Biochemist: The target is the DPH-type MB domain-containing protein from Trypanozoon.

Target sequence: MHAAPYEEVALSDMLLEDGKLRYPCPCGDLFELSLSEFAKGSVVAECPTCSLTVRIICNEEERHAFLLRCNALNGVRDVVIA

Starting nanobody: DVQLVESGGGLVQAGGSLGLSCAASGTLSSILLMGWYRQAPGKQREMVATSISSGRAEYADSAKGRFTISRDNAKNTVYLQMNSLKPEDTAVYYCNYLAEDSDGYLGNYWGQGTQVTVSS

Structure prediction before any mutation:
Amino acid sequence: MHAAPYEEVALSDMLLEDGKLRYPCPCGDLFELSLSEFAKGSVVAECPTCSLTVRIICNEEERHAFLLRCNALNGVRDVVIA
Amino acid sequence: DVQLVESGGGLVQAGGSLGLSCAASGTLSSILLMGWYRQAPGKQREMVATSISSGRAEYADSAKGRFTISRDNAKNTVYLQMNSLKPEDTAVYYCNYLAEDSDGYLGNYWGQGTQVTVSS
């Protein structure tokens, strides 16, 4: 048994900013997961300040569809997908 | 200054097979999504097959059961094996990567295309 996440968050509630999936942390910072780690199969975003985590609710079909949407947005740099 | 280069296109009889490959020139720090798209004359470019770095693949309905995407992560190379080819598969085939550059920014990269022609 490992530490449970602070929250489980639907993928649609994560913000994509600057190549990272982000979500507000109660400490005032942001949970973050890089899109490259997400693409490899990770669903855990960590707050760099307090080390709390969120688990992203996402199956493999949803992961693939999300990345296709990122790709279709013409270079995806600095694009927010809510 | 990263360029994708497709190879393996050509002329083939209906029912035949071709293998396409795509390699990147230059340096990408990670590749999140690799894919193949095609464009027939007078038509819009359409997705054929895509693969995410976790290994999952998706195919257009027209490709299911006949085409297989695969990747070699060590070489940053994606392949498309096309079997049971039909004249309708005639198109220019493009590879496409969603990848990070050396600064960690995501970008969308396209090759210049390779012609596949399937004769009846």
């Amino acid at each position: 048994m490992h530490a449970a996440p602070y929250e489980e968050v639907a993928l649609s509630d994560m913000l994509l900013e600057d190549g990272k999936l982000r979500y507000p942390c109660p400490c005032g910072d942001l949970f973050e997961l890089s899109l490259s780690e997400f693409a490899k199969g990770s669903v855990v975003a960590e707050c760099p300040t307090c080390s709390l985590t969120v688990r992203i609710i996402c199956n493999e079909e949803e992961r693939h569809a999300f990345l296709l949407r990122c790709n279709a947005l013409n270079g995806v740099r600095d694009v927010v997908i809510a | 200054d990263v360029q994708l280069v497709e190879s393996g296109g050509g002329l083939v009889q209906a029912g035949g097979s071709l293998g396409l490959s795509c390699a990147a020139s230059g340096t990408l720090s990670s590749i999140l999504l690799m894919g193949w798209y095609r464009q027939a004359p007078g038509k819009q470019r359409e997705m054929v097959a895509t693969s995410i770095s976790s290994g999952r693949a998706e195919y257009a309905d027209s490709a299911k059961g006949r085409f297989t995407i695969s990747r070699d992560n060590a070489k940053n190379t994606v392949y498309l094996q096309m079997n049971s080819l039909k004249p309708e598969d005639t198109a220019v085939y493009y590879c496409n990567y969603l990848a990070e550059d050396s600064d960690g920014y995501l970008g969308n990269y396209w090759g210049q295309g390779t012609q596949v022609t399937v004769s009846s």

Structural biologist: All structures and binding outcomes here are computed, not measured.

Biochemist: Numbering sequentially along each chain, what does the binder edit Y105W do?

Structural biologist: Tyr105, in CDR3, has no lasting target contact. The candidate scores level with the start, which remains the incumbent. Tryptophan reaches target Ala82, apparently to little effect.

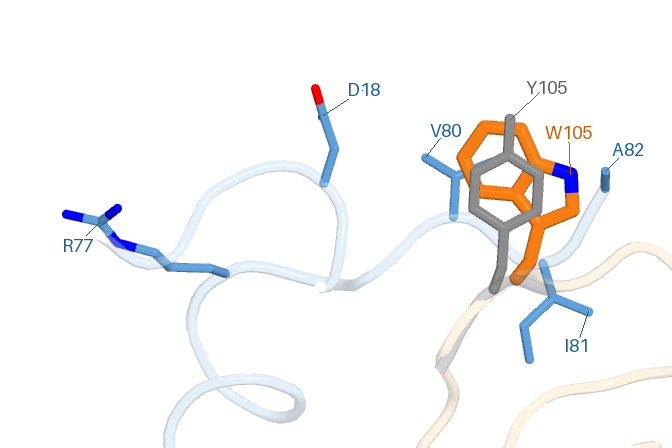
Y105W near target Arg77 and Ala82, with the old side chain gray, the new orange and target residues blue. In every panel, a dashed line is a polar contact in that particular model; a bond that most other predictions lack is treated as absent in the text.

Biochemist: What about I52L with Y105T?

Structural biologist: Ile52, in CDR2, rests against target Arg63, His64 and Leu67; Tyr105 has no regular partner. The calculation strongly disfavors the pair and cannot place the binder reliably. That helical patch may need isoleucine's shape, though neither edit is isolated.

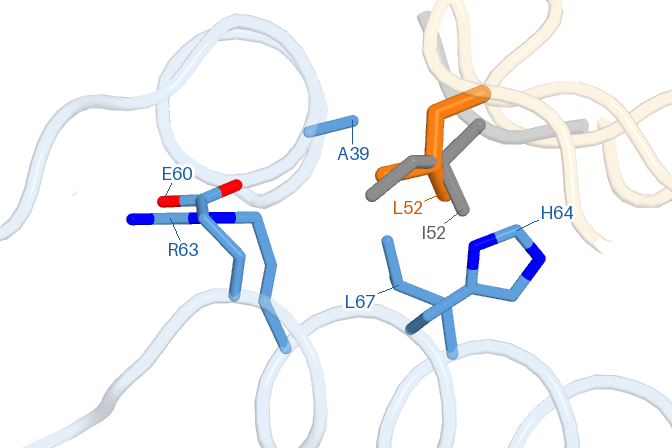
I52L beside target Arg63, His64 and Leu67.

Biochemist: And T50Q?

Structural biologist: Thr50, in CDR2, hydrogen-bonds to target His64 and touches Leu68. This scores far below the incumbent, with no dependable binding geometry. Glutamine can also hydrogen-bond, but is probably too long here.

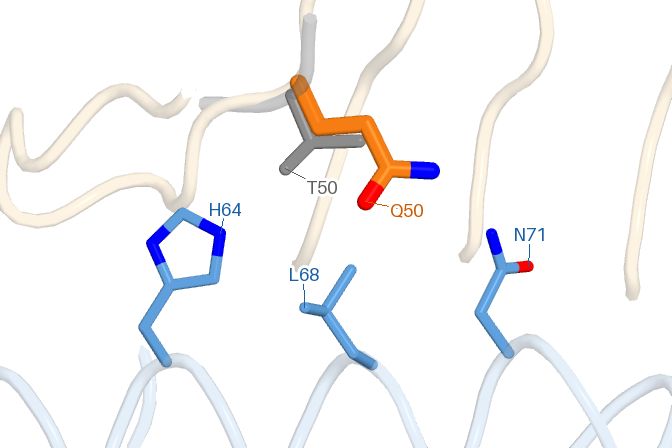
T50Q beside target His64 and Leu68.

Biochemist: How do S53R and E58W fare?

Structural biologist: In CDR2, Ser53 hydrogen-bonds to the target backbone at Ala39 and Lys40, and Glu58 leans on target His64. The pair is predicted to be very harmful. No convincing complex emerges; either bulky replacement might crowd the interface.

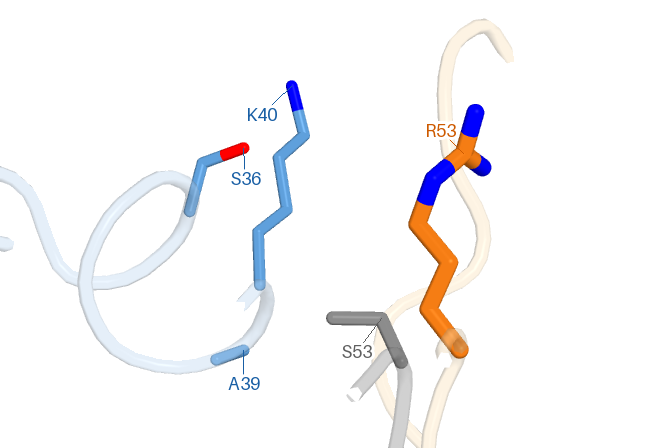
S53R near target Ala39 and Lys40.

Biochemist: T50Y with Y105M?

Structural biologist: Only Thr50 has steady partners, target His64 and Leu68. The modelled interaction gets much weaker, and the binder's placement becomes uncertain. Together with the glutamine result, this suggests limited room at position 50.

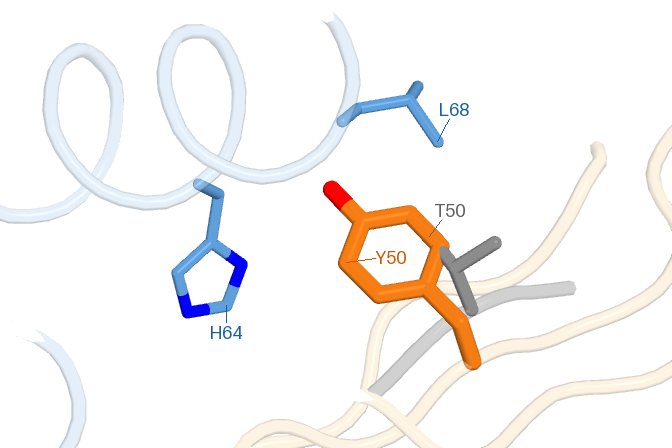
T50Y beside target His64 and Leu68.

Biochemist: What happens with S30L and R56F?

Structural biologist: Ser30, in CDR1, grazes target Ser36. Arg56, in CDR2, lies against target Glu60 and Glu61 and hydrogen-bonds to His64. The candidate is heavily disfavored, with no trustworthy arrangement. Phenylalanine offers this acidic patch neither charge nor side-chain hydrogen bonds, which may contribute.

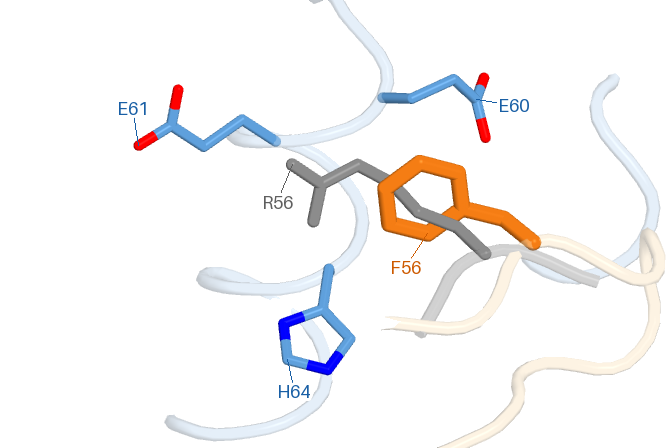
R56F near target Glu60, Glu61 and His64.

Biochemist: And A57E?

Structural biologist: Ala57, in CDR2, only brushes target His64. The modelled interaction gets stronger, making this the incumbent. Glutamate remains just as peripheral, but binder Arg56 now also presses against His64, so the benefit may be indirect.

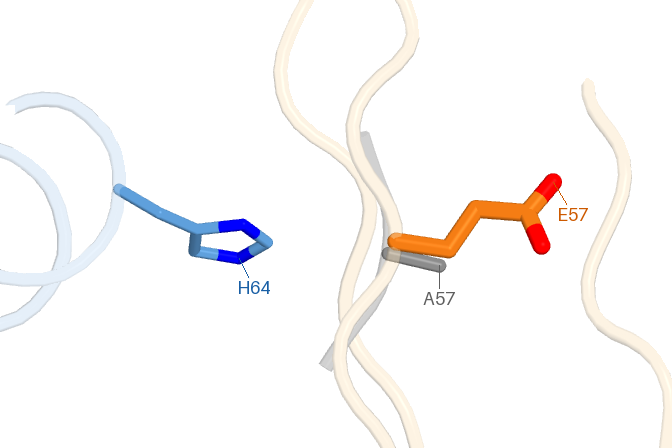
A57E near target His64.

Biochemist: What about I52L with E57L?

Structural biologist: Ile52 contacts target Arg63, His64 and Leu67, while Glu57 skims His64. This scores far below the incumbent and yields no reliable complex. Both candidates containing Leu52 behave this way, casting suspicion on it, although losing Glu57 could also matter.

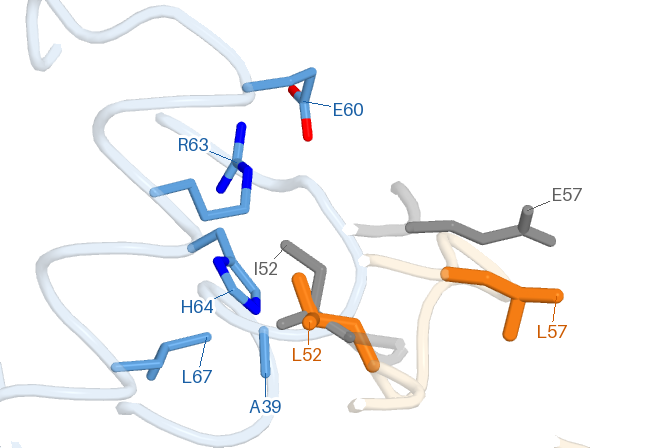
I52L and E57L with target Arg63, His64 and Leu67.

Biochemist: I52P with L98N?

Structural biologist: Ile52 covers that same patch, and Leu98, in CDR3, touches target Asn71. The calculation strongly disfavors the pair, leaving the geometry unresolved. Proline may distort CDR2, and asparagine gives up hydrophobic surface.

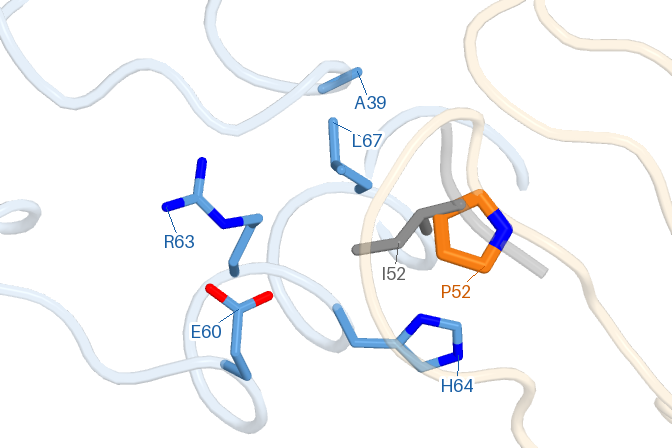
I52P beside target Arg63, His64 and Leu67.

Biochemist: How about Y105R and N108T?

Structural biologist: Tyr105 lacks a steady partner. Asn108, in CDR3, hydrogen-bonds to the backbone and side chain of target Asn71 and touches Asn74. The pair is predicted to be helpful and joins the incumbent. Arg105 finds no stable contact, Thr108 keeps only Asn74, and binder Ser53 trades its hydrogen bonds for packing against target Ala39. These contacts do not explain the gain.

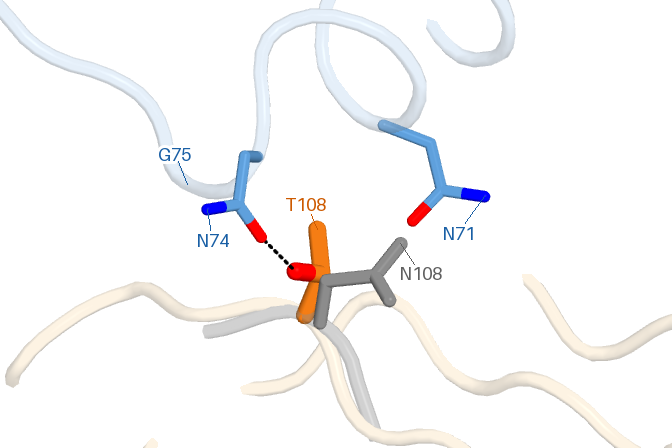
N108T near target Asn71 and Asn74.

Biochemist: What does L33M do?

Structural biologist: Leu33, in CDR1, sits against target Leu67 and Leu68. The edit is predicted to be harmless, but is not kept. Methionine preserves both contacts and reaches target Asn71, while binder Tyr37 bonds to Asn71 and Ser53 regains its hydrogen bonds. Either hydrophobic side chain seems adequate.

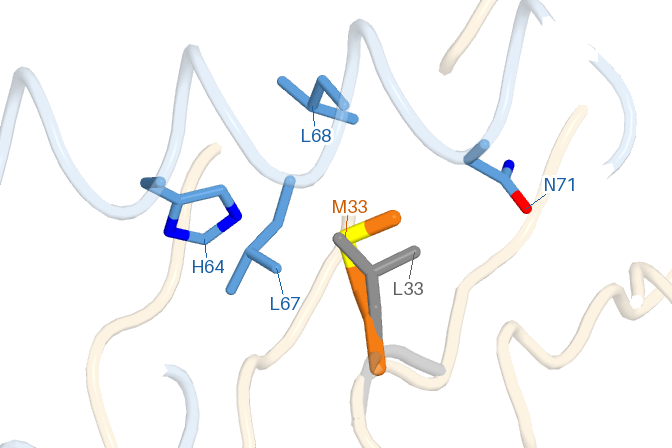
L33M beside target Leu67, Leu68 and Asn71.

Biochemist: And S53R alone?

Structural biologist: Ser53 currently rests on target Ala39 and Lys40. The modelled interaction gets weaker. Arginine keeps both contacts but brings positive charge close to Lys40, probably causing repulsion.

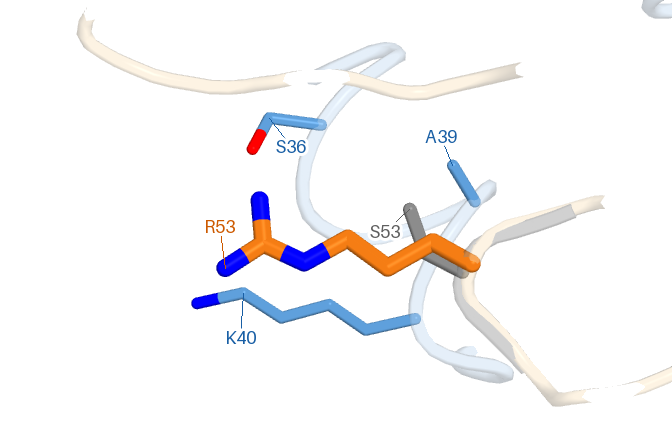
S53R near target Ser36, Ala39 and Lys40.

Biochemist: E100D with T108D?

Structural biologist: In CDR3, Glu100 grazes target Ser36, and Thr108 meets target Asn74. The candidate scores far below the incumbent. Asp100 stays marginal, while Asp108 loses Asn74 and scarcely reaches target Asn71. A charge may be poorly accommodated beside these neutral amides.

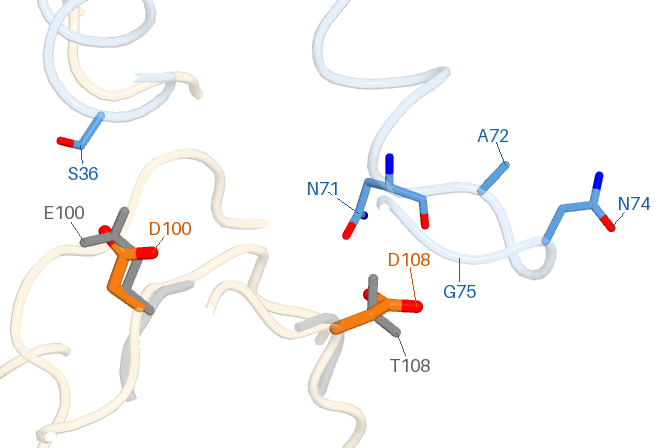
T108D and E100D with target Ser36, Asn71 and Asn74.

Biochemist: What about R56H and L98F?

Structural biologist: Arg56 engages target Glu60, Glu61 and His64; Leu98 touches target Asn71. The calculation favors this candidate, which becomes the incumbent. His56 keeps arginine's partners and hydrogen-bonds to His64 through both backbone and side chain. Phe98 spans target Leu35, Cys70 and Asn71, and binder Ser53 recovers its hydrogen bonds. Fuller packing and added bonding could both contribute.

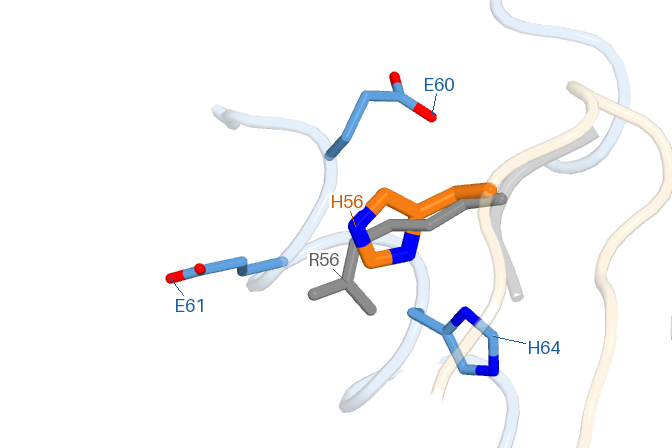
R56H beside target Glu60, Glu61 and His64.

Biochemist: S51G with S54R?

Structural biologist: In CDR2, Ser51 brushes target His64. Ser54 shares a backbone-to-backbone hydrogen bond with target Ala39, touches Lys40 and bonds to Glu60. The pair is predicted to be harmful. Arg54 forms a salt bridge with Glu60, but loses the Ala39 bond and approaches the target's positive Arg63. Those costs, or glycine's flexibility, may outweigh the bridge.

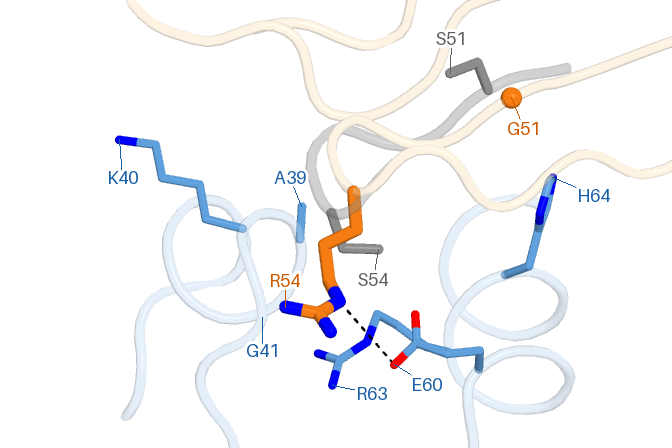
S54R and S51G with target Ala39, Glu60, Arg63 and His64.

Biochemist: How do L32Y and H56A fare?

Structural biologist: Leu32, in CDR1, contacts target Leu35, Ser36 and Ala39; His56 engages target Glu60, Glu61 and His64. The modelled interaction gets much weaker. Tyrosine retains leucine's partners, whereas alanine hardly reaches the target and binder Ser53 loses its hydrogen bonds. Removing histidine seems the likelier cause.

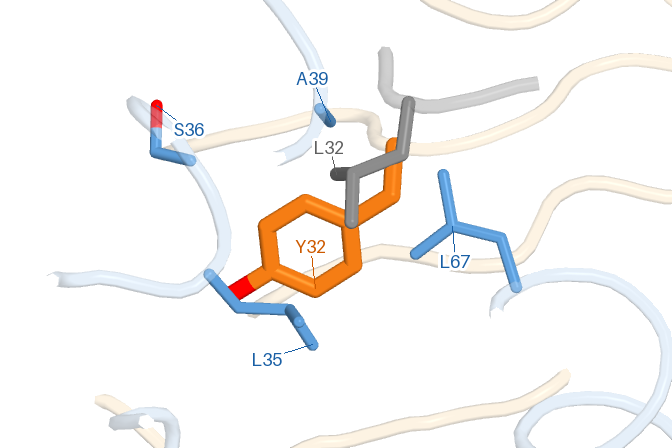
L32Y beside target Leu35, Ser36 and Ala39.

Biochemist: And N96Q with E100W?

Structural biologist: Asn96, in CDR3, hydrogen-bonds to target Asn71, and Glu100 skims target Ser36. This scores below the incumbent. Gln96 keeps its bond, and Trp100 touches target Gly19 and bonds to Ser36. However, binder Ser53 loses its hydrogen bonds and Phe98 leaves target Leu35, suggesting that the added bulk displaces useful contacts.

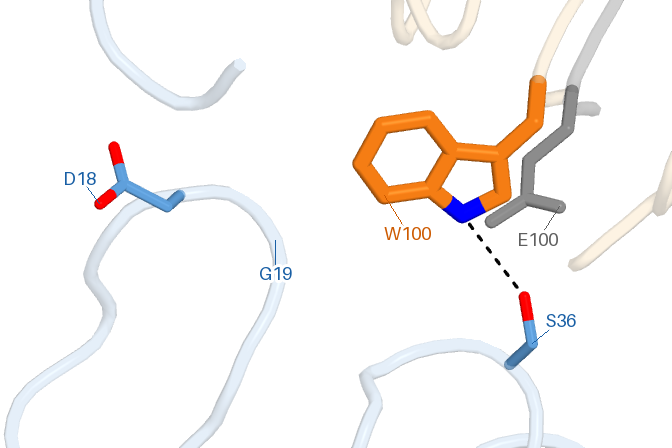
E100W near target Gly19 and Ser36.

Biochemist: G107L with T108F?

Structural biologist: In CDR3, Gly107 grazes target Asn74, and Thr108 now hydrogen-bonds to the backbone and side chain of target Asn71. The calculation disfavors the pair. Leu107 finds no lasting partner; Phe108 lies against Asn71 and Asn74. Packing may be a poor substitute for those bonds, or the loop may need glycine.

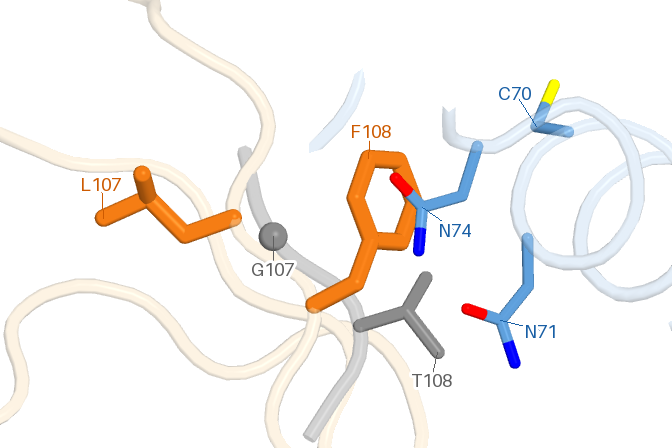
T108F and G107L near target Asn71 and Asn74.

Biochemist: What about E58N and Y97Q?

Structural biologist: Glu58 leans on target His64, and Tyr97, in CDR3, brushes target Asn71. The modelled interaction is essentially unchanged, so the incumbent stays. Asn58 still meets His64, and Gln97 has no regular contact. Charge at position 58 appears dispensable.

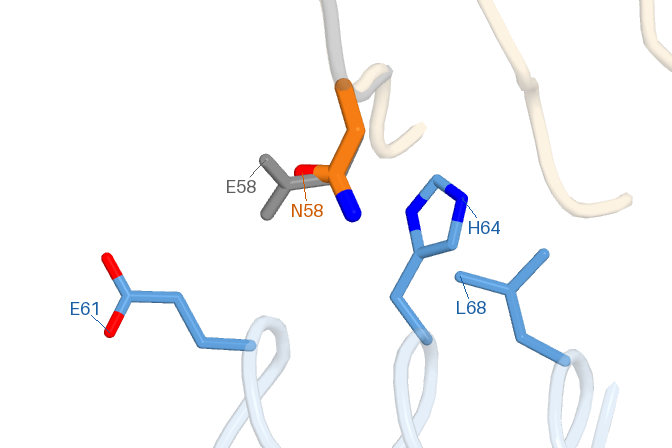
E58N beside target His64.

Biochemist: Which design comes out best overall?

Structural biologist: The one carrying R56H, A57E, L98F, Y105R and N108T. It scores far above the start, with a confidently predicted interface.

Final sequence: DVQLVESGGGLVQAGGSLGLSCAASGTLSSILLMGWYRQAPGKQREMVATSISSGHEEYADSAKGRFTISRDNAKNTVYLQMNSLKPEDTAVYYCNYFAEDSDGRLGTYWGQGTQVTVSS

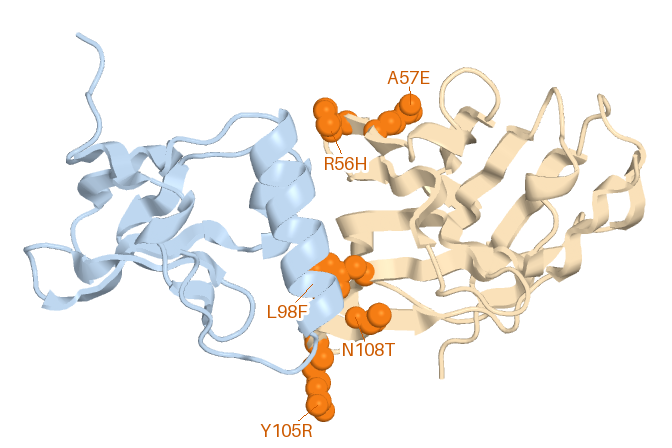
The whole final complex, with the target pale blue, the binder pale orange and side chains differing from the start as orange spheres.

Biochemist: So what does this target want from a binder?

Structural biologist: The predictions favor hydrophobic side chains against its helices: binder Leu32 on target Leu35 and Ala39, leucine or methionine at 33 on target Leu67 and Leu68, Ile52 beside target His64, and Phe98 reaching target Leu35 and Cys70.

They also favor compact hydrogen-bonding groups: binder Thr50 and His56 for target His64, Ser53 and Ser54 for the target backbone around Ala39, and Asn96 and Thr108 for target Asn71. Binder Glu57 is predicted to help despite minimal contact.

They disfavor larger residues at binder position 50 and arginine at 53. Paired edits, which are harder to interpret, also argue against replacing Ile52, and against arginine at 54, alanine or phenylalanine at 56, and aspartate or phenylalanine at 108.